Interviewer: The target is a bacterial CGGC domain-containing protein: MAKIAVLYCKKVKDHSCIACAKCYKGMAEKNGEYGRHDEIELVAMTDCGDCPGLVVPRVKVVSETAKNLDREIDTLHLGTCVKLAMETAKCPIDFDHLKPILENKFGIEVVLGTHAY

The starting antibody Fv, numbered sequentially along its heavy (H:) and light (L:) chains, is: VH: EVQLVQSGAEVKKPGSSVKVSCKASGYTFTDFFMHWVRQAPGQGLEWIGEIQPGSGNTNYNQKFKDRATLTVDKSTSTAYMELSSLRSEDTAVYYCARDLGPLPDGKVDIIWGQGTLVTVSS VL: DIQMTQSPSSVSASVGDRVTITCKASQGKFKDIAWYQQKPGKSPKLLIYAGNYFASGVPSRFSDSGSGTDFTLTISSLQPEDFATYFCQQDYSSPWTFGGGTKVEIK

The predicted pose of the binder on its target:
């Protein structure tokens, strides 16, 4: 059982992926990066907080909330929407820089990507 | 420019209280946890607690839980630390610190106030 | 609480010396720690966290290493501006805890 949180791109959610249906489908099918898990418990979904990205403070709130509910996360997925935004050079999020910070500060694994696509 | 500007030095008598302020500028105050840390003369750093400004939720070091009160005023982007029942061993420099997070240029850092000396003496 | 035990408490060194500071965590639940530099009358300055250098212009002579419970800050060739007190810190769990500090002094 993997207790996961998902951080998604605020601009994509606000514009084209409001219901997050692709992420839910990916979890159900274990497609994309969700396939690394035998079973998934989704604990939280949050957005990046817009540019330049509030990733660290968002994950801190998620981590504290999850602990208070006895559902502490073990894996953070940055959404496929974030990955695509980074590849277009418009998203300033630096995954290589943030991954070790988040993993050390919160004791989690950080994965770039969610559903296939 | 991200800054934390603290109130000036204070001299207090034993048994009294002190309230140190920390005014934040250059970022959205409610997006980041604020920490309070003290340093007695010639000694190391000791964490007092943290506050989430958006909710007012706090976590305290158990050592200070009965005497420390962390608050914020969102309208002025100001955090406060109050310590009651002061003793001579509470003489220290008190710092506020914005938790690790982005600066306006996207780099990730922790930001410290300049410190406030509180002296407790008869 | 996770205790951070730092040694030595002080080092007398000359410019050009290699200085090594160690920090031991009472629990091994995290991969790395923070290292701070503090000069007299100044606030702490974050040097290194999780392999990242945060202060603008942190020189390459500063490096860290470690795993499990044992962590090391190394200054490969001490410069005059490096005479300061250094602290380790974990921010993995509440409360934040700091090492006792290592004062690096001119010999």
């Amino acid at each position: 059982m993997a207790k996961i949180a998902v951080l998604y791109c605020k601009k994509v959610k606000d514009h084209s992926c409001i219901a997050c249906a692709k992420c839910y489908k990916g979890m159900a099918e274990k497609n994309g990066e969700y396939g690394r898990h035998d079973e998934i418990e989704l604990v939280a979904m949050t957005d990046c907080g817009d540019c330049p990205g509030l990733v660290v403070p968002r994950v801190k709130v998620v981590s504290e909330t999850a602990k208070n509910l006895d559902r502490e996360i073990d894996t953070l997925h940055l959404g496929t929407c974030v990955k695509l935004a980074m590849e277009t050079a418009k998203c300033p999020i630096d995954f290589d820089h943030l991954k070790p910070i988040l993993e050390n500060k919160f004791g989690i694994e950080v994965v770039l990507g969610t559903h296939a696509y | 420019e991200v800054q934390l500007v603290q109130s000036g030095a204070e001299v207090k008598k034993p048994g009294s209280s002190v309230k140190v302020s920390c005014k934040a500028s250059g970022y959205t105050f409610t997006d980041f946890f604020m920490h309070w840390v003290r340093q007695a003369p010639g000694q190391g750093l000791e964490w007092i607690g943290e506050i989430q400004p958006g909710s007012g939720n706090t976590n305290y070091n158990q050592k200070f839980k009965d005497r420390a009160t962390l608050t914020v005023d969102k309208s002025t982007s100001t955090a406060y630390m109050e310590l009651s029942s002061l003793r001579s061993e509470d003489t220290a420099v008190y710092y506020c610190a914005r938790d690790l997070g982005p600066l306006p240029d996207g780099k990730v850092d922790i930001i410290w106030g300049q410190g406030t000396l509180v002296t407790v003496s008869s | 609480d996770i205790q951070m035990t730092q040694s030595p408490s002080s080092v007398s060194a000359s410019v050009g010396d290699r200085v090594t500071i160690t920090c031991k965590a009472s629990q091994g639940k995290f991969k790395d720690i923070a290292w701070y530099q503090q000069k007299p009358g100044k606030s702490p300055k974050l040097l290194i966290y999780a392999g990242n250098y945060f202060a603008s212009g942190v020189p390459s002579r500063f490096s860290d290493s470690g795993s499990g419970t044992d962590f090391t800050l190394t200054i490969s060739s001490l410069q005059p501006e490096d005479f300061a007190t250094y602290f380790c810190q974990q921010d993995y769990s509440s409360p934040w805890t700091f090492g006792g500090g290592t004062k690096v002094e001119i010999k």

Designer: All structures and binding outcomes here are computed rather than measured.

Interviewer: Would L:D32G be a step backward for this binder?

Designer: No, it is a predicted step forward, and it enters the working design. This CDR-L1 position hydrogen-bonds to target N104 through its backbone, so glycine keeps the bond. The aspartate side chain may only have added crowding or the cost of burying a polar group.

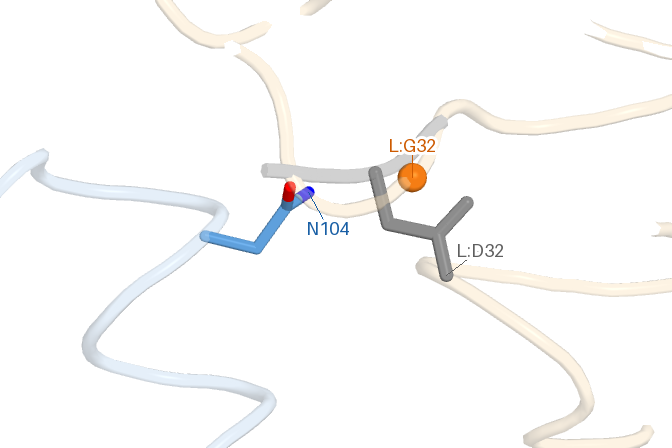
L:D32G beside target N104, with the old side chain gray, the new one orange and target residues blue. Dashes in these pictures mark polar contacts in a single prediction; only those that persist from model to model count as bonds in the text.

Interviewer: Does H:F32L reduce the binder's affinity for the target?

Designer: Yes, predicted affinity falls sharply. The CDR-H1 phenylalanine rests against target L54 and P57, a nonpolar patch on a helix. Leucine is also hydrophobic but lacks the broad, flat ring, and the variant has no reliable binding geometry.

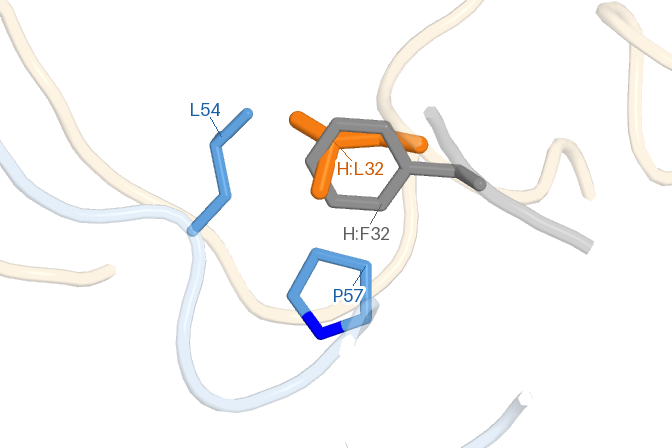
H:F32L with target L54 and P57.

Interviewer: How does L:Y49I look for binding?

Designer: Very poor; modelled binding deteriorates greatly. Although it belongs to the framework, this tyrosine lies against target I101. Isoleucine leaves the complex uncertain, perhaps because a shorter, branched side chain cannot span the same gap.

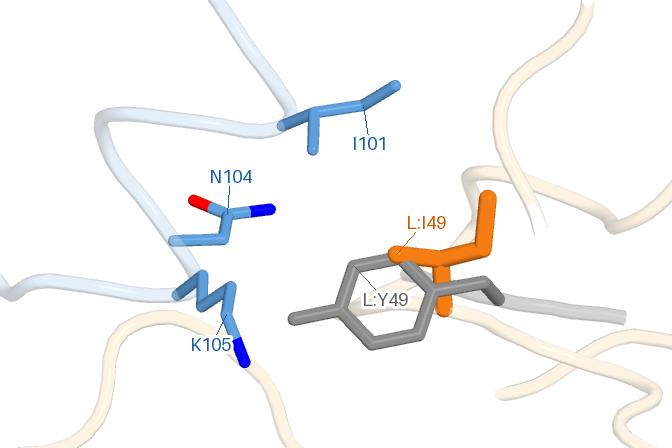
L:Y49I with target I101, N104 and K105.

Interviewer: Is the effect of L:Y49E on affinity enhancing, neutral or detrimental?

Designer: Detrimental, by prediction. Glutamate trades the contact with target I101 for a hydrogen bond to N104. Elsewhere, H:D99 gains a salt bridge to target K60 and L:Y92 meets target K105, but H:F33 and H:Q52 leave target V61, and H:N59 loses its hydrogen bond to target E64. The gains apparently do not cover the losses.

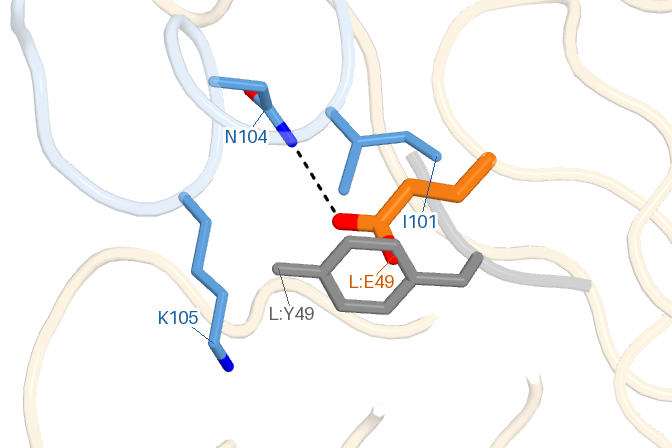
L:Y49E with target I101, N104 and K105.

Interviewer: Would H:F32V count as an affinity-maturing replacement?

Designer: No, it is expected to erode affinity severely. The ring that covers target L54 and P57 is gone, and no dependable arrangement emerges. With leucine and valine both faring badly, hydrophobicity alone seems insufficient here.

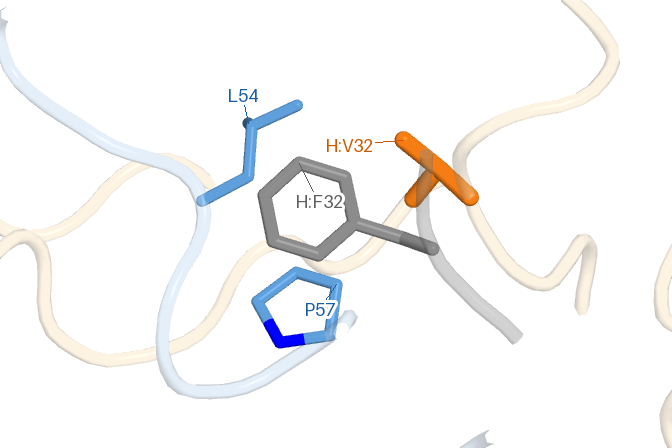
H:F32V with target L54 and P57.

Interviewer: Would H:Q52M set the binder back?

Designer: Yes, computed binding worsens greatly. The CDR-H2 glutamine leans on target V61, which might seem a natural partner for methionine, yet the variant cannot be placed with confidence. The polar amide may matter, though the contacts do not show why.

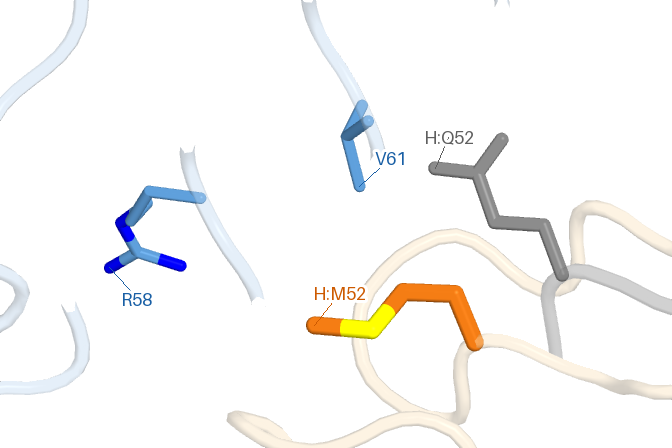
H:Q52M with target R58 and V61.

Interviewer: Does H:D99N lower affinity?

Designer: Yes, a large decrease is predicted. This CDR-H3 aspartate forms a salt bridge with target K105. Asparagine has nearly the same shape without the charge and yields no trustworthy complex, suggesting that the charge is what counts.

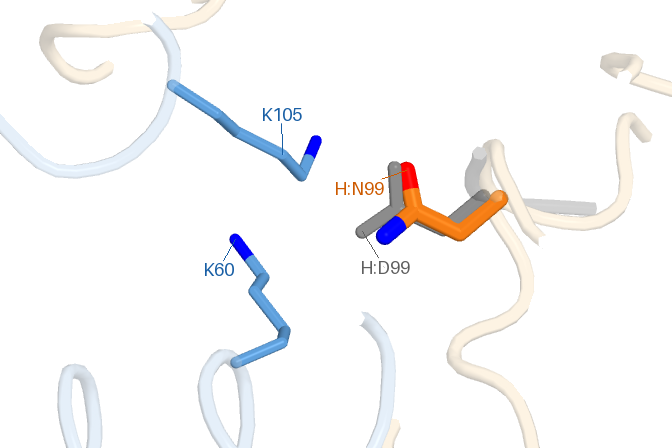
H:D99N laid onto the earlier design's pose, with target K60 and K105.

Interviewer: What is the outlook for binding with L:D91N?

Designer: Poor, with a steep predicted decline. From CDR-L3, this aspartate also pairs with target K105, and the neutral amide leaves the binding mode unresolved. That lysine appears to need an acidic partner from each chain.

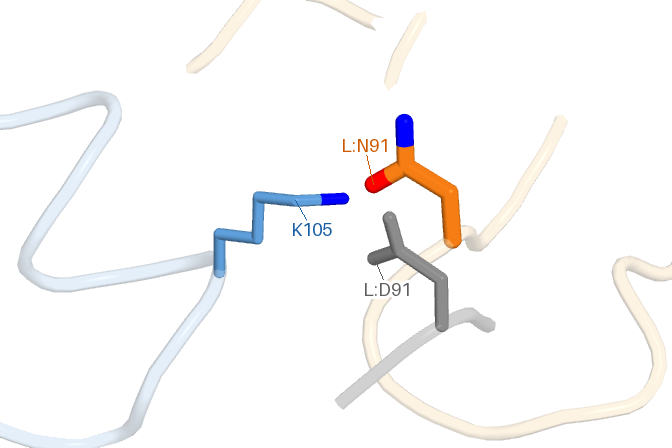
L:D91N with target K105.

Interviewer: How would you classify L:G32N: enhancing, neutral or detrimental?

Designer: Strongly detrimental to modelled affinity, so glycine stays. Its backbone bonds to target N104, whereas asparagine gives no reliable structure to inspect. Since glycine beats both aspartate and asparagine, limited room is a likelier explanation than charge alone.

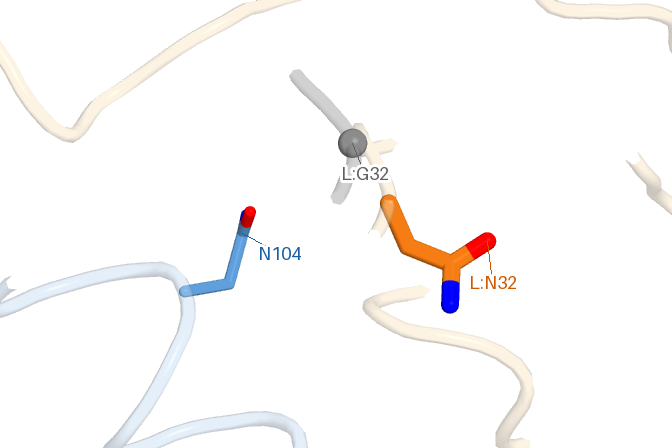
L:G32N with target N104.

Interviewer: Would H:E50H mature affinity?

Designer: No, it erodes predicted affinity. The CDR-H2 glutamate makes a salt bridge with target K60 while sitting near the like-charged target E64. Histidine only grazes both. H:D99 picks up a bridge to target K60, but H:Q52 loses target V61 and H:N59 loses its bond to target E64. Any relief from repulsion seems outweighed.

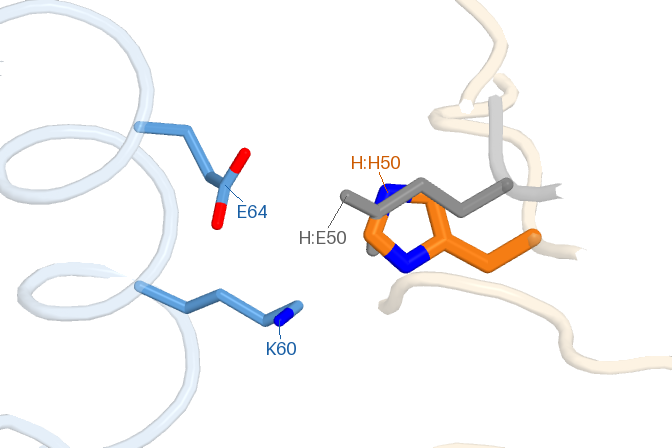
H:E50H with target K60 and E64.

Interviewer: Would L:Y49D be a step backward?

Designer: Yes, a large one in the predictions. Aspartate puts a short, charged group where tyrosine meets target I101, and no convincing complex results. Isoleucine, glutamate and aspartate all fall short, which points to a need for the ring's reach and surface.

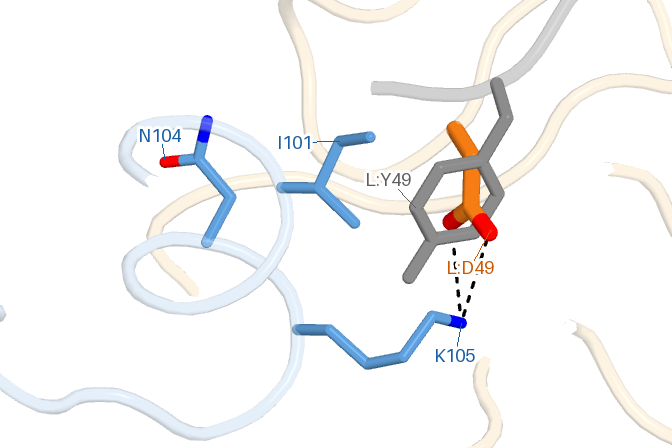
L:Y49D with target I101, N104 and K105.

Interviewer: Does H:G106Y weaken the binder's hold on the target?

Designer: Yes, computed affinity drops far below that of the working design. This CDR-H3 glycine has no consistent target contact, and the tyrosine variant has no clear placement, so contacts do not explain the result. The loop may need glycine's small size or backbone freedom.

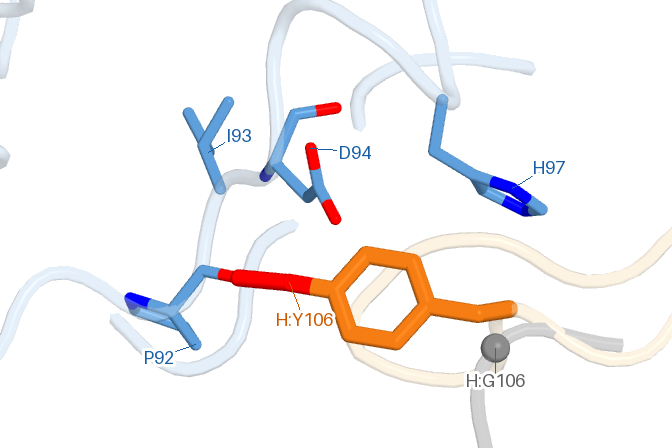
H:G106Y with target P92, I93, D94 and H97.

Interviewer: How does H:E50Q look in this round?

Designer: Very poor; binding is expected to deteriorate sharply. Glutamine would remove the repulsion from target E64, but also the salt bridge to target K60, and the binder's position becomes uncertain. Together with histidine, this suggests that the acid is worth keeping despite its awkward neighbour.

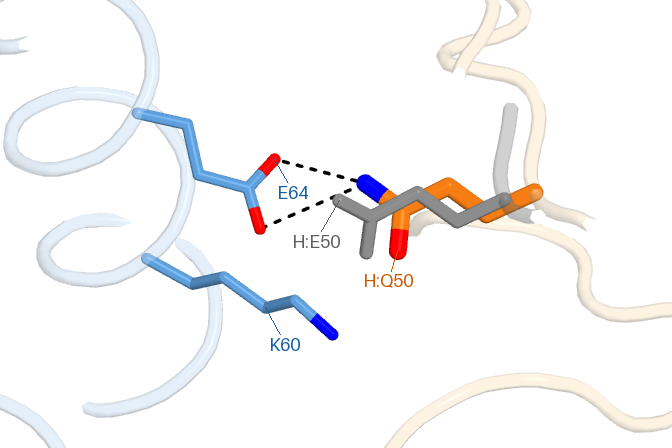
H:E50Q with target K60 and E64.

Interviewer: Is H:Q52N enhancing, neutral or detrimental?

Designer: Neutral for predicted affinity, so the working design keeps glutamine. The shorter asparagine only brushes target V61, where glutamine sits against it. Given the methionine result, polar character may matter more here than close packing.

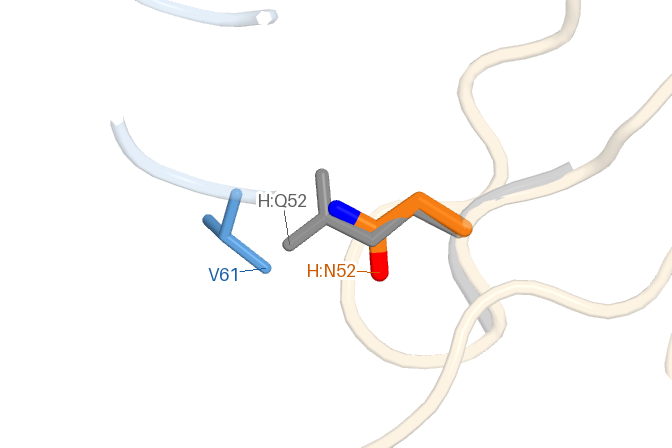
H:Q52N with target V61.

Interviewer: Would L:Y92R be considered affinity-maturing?

Designer: Yes, it raises modelled affinity and joins the working design. The CDR-L3 tyrosine lies against target F106 and G107. Arginine keeps those contacts, adds packing with target K105 and hydrogen-bonds to the backbone of target N104. Its long stem can plausibly stand in for the ring while its tip donates to a backbone carbonyl.

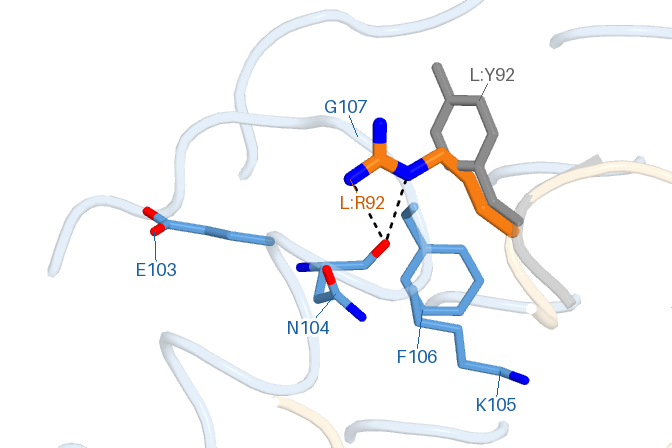
L:Y92R with target E103, N104, K105, F106 and G107.

Interviewer: Would H:P102V move the binder backward?

Designer: No, predicted binding improves, and the replacement is kept. In CDR-H3, proline touches target L54 and P57, while valine settles against target L98 instead. The H:G106 backbone gains a hydrogen bond to target H97, and target N104 gains packing from L:K31 and a hydrogen bond from L:Y49. Releasing proline's backbone constraint may let the loop seat better.

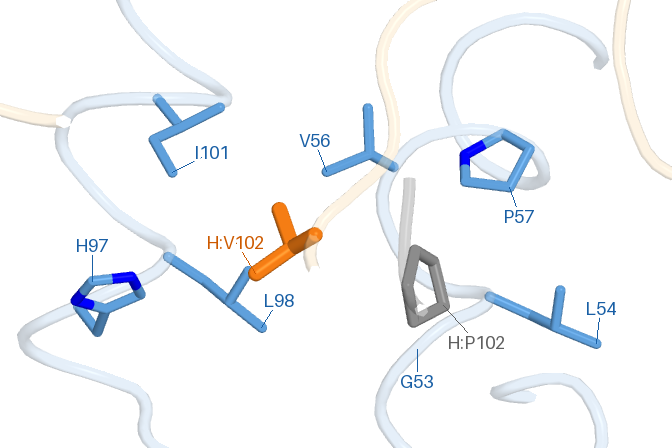
H:P102V with target residues including L54, P57, H97 and L98.

Interviewer: Which design ranks best overall?

Designer: The one carrying L:D32G/L:Y92R/H:P102V. Its predicted binding is far better than that of the start, with moderate confidence in the modelled interface. Its sequence is: VH: EVQLVQSGAEVKKPGSSVKVSCKASGYTFTDFFMHWVRQAPGQGLEWIGEIQPGSGNTNYNQKFKDRATLTVDKSTSTAYMELSSLRSEDTAVYYCARDLGVLPDGKVDIIWGQGTLVTVSS VL: DIQMTQSPSSVSASVGDRVTITCKASQGKFKGIAWYQQKPGKSPKLLIYAGNYFASGVPSRFSDSGSGTDFTLTISSLQPEDFATYFCQQDRSSPWTFGGGTKVEIK

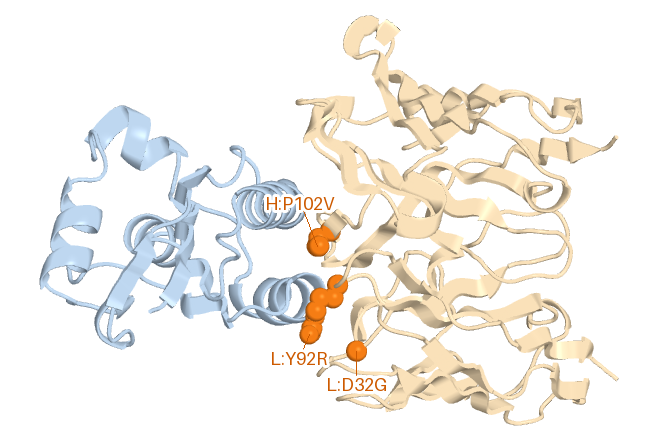
The whole final complex, with the target pale blue, the binder pale orange and side chains that differ from the start as orange spheres.

Interviewer: What does this target want from a binder?

Designer: The predictions favor acids facing its lysines: H:E50 for target K60, and H:D99 and L:D91 for target K105. They favor aromatic rings at H:F32, over target L54 and P57, and at L:Y49, which meets target I101 at first and bonds to target N104 in the best design.

Around target N104, they prefer glycine at L:32 and arginine at L:92, which reaches the target's backbone. In CDR-H3, they prefer valine at H:102 against target L98, with glycine retained at H:106. Either glutamine or asparagine serves at H:52.

They argue against neutralizing those acids, exchanging the rings at H:32 and L:49 for smaller side chains, enlarging the glycines at L:32 and H:106, or putting methionine at H:52.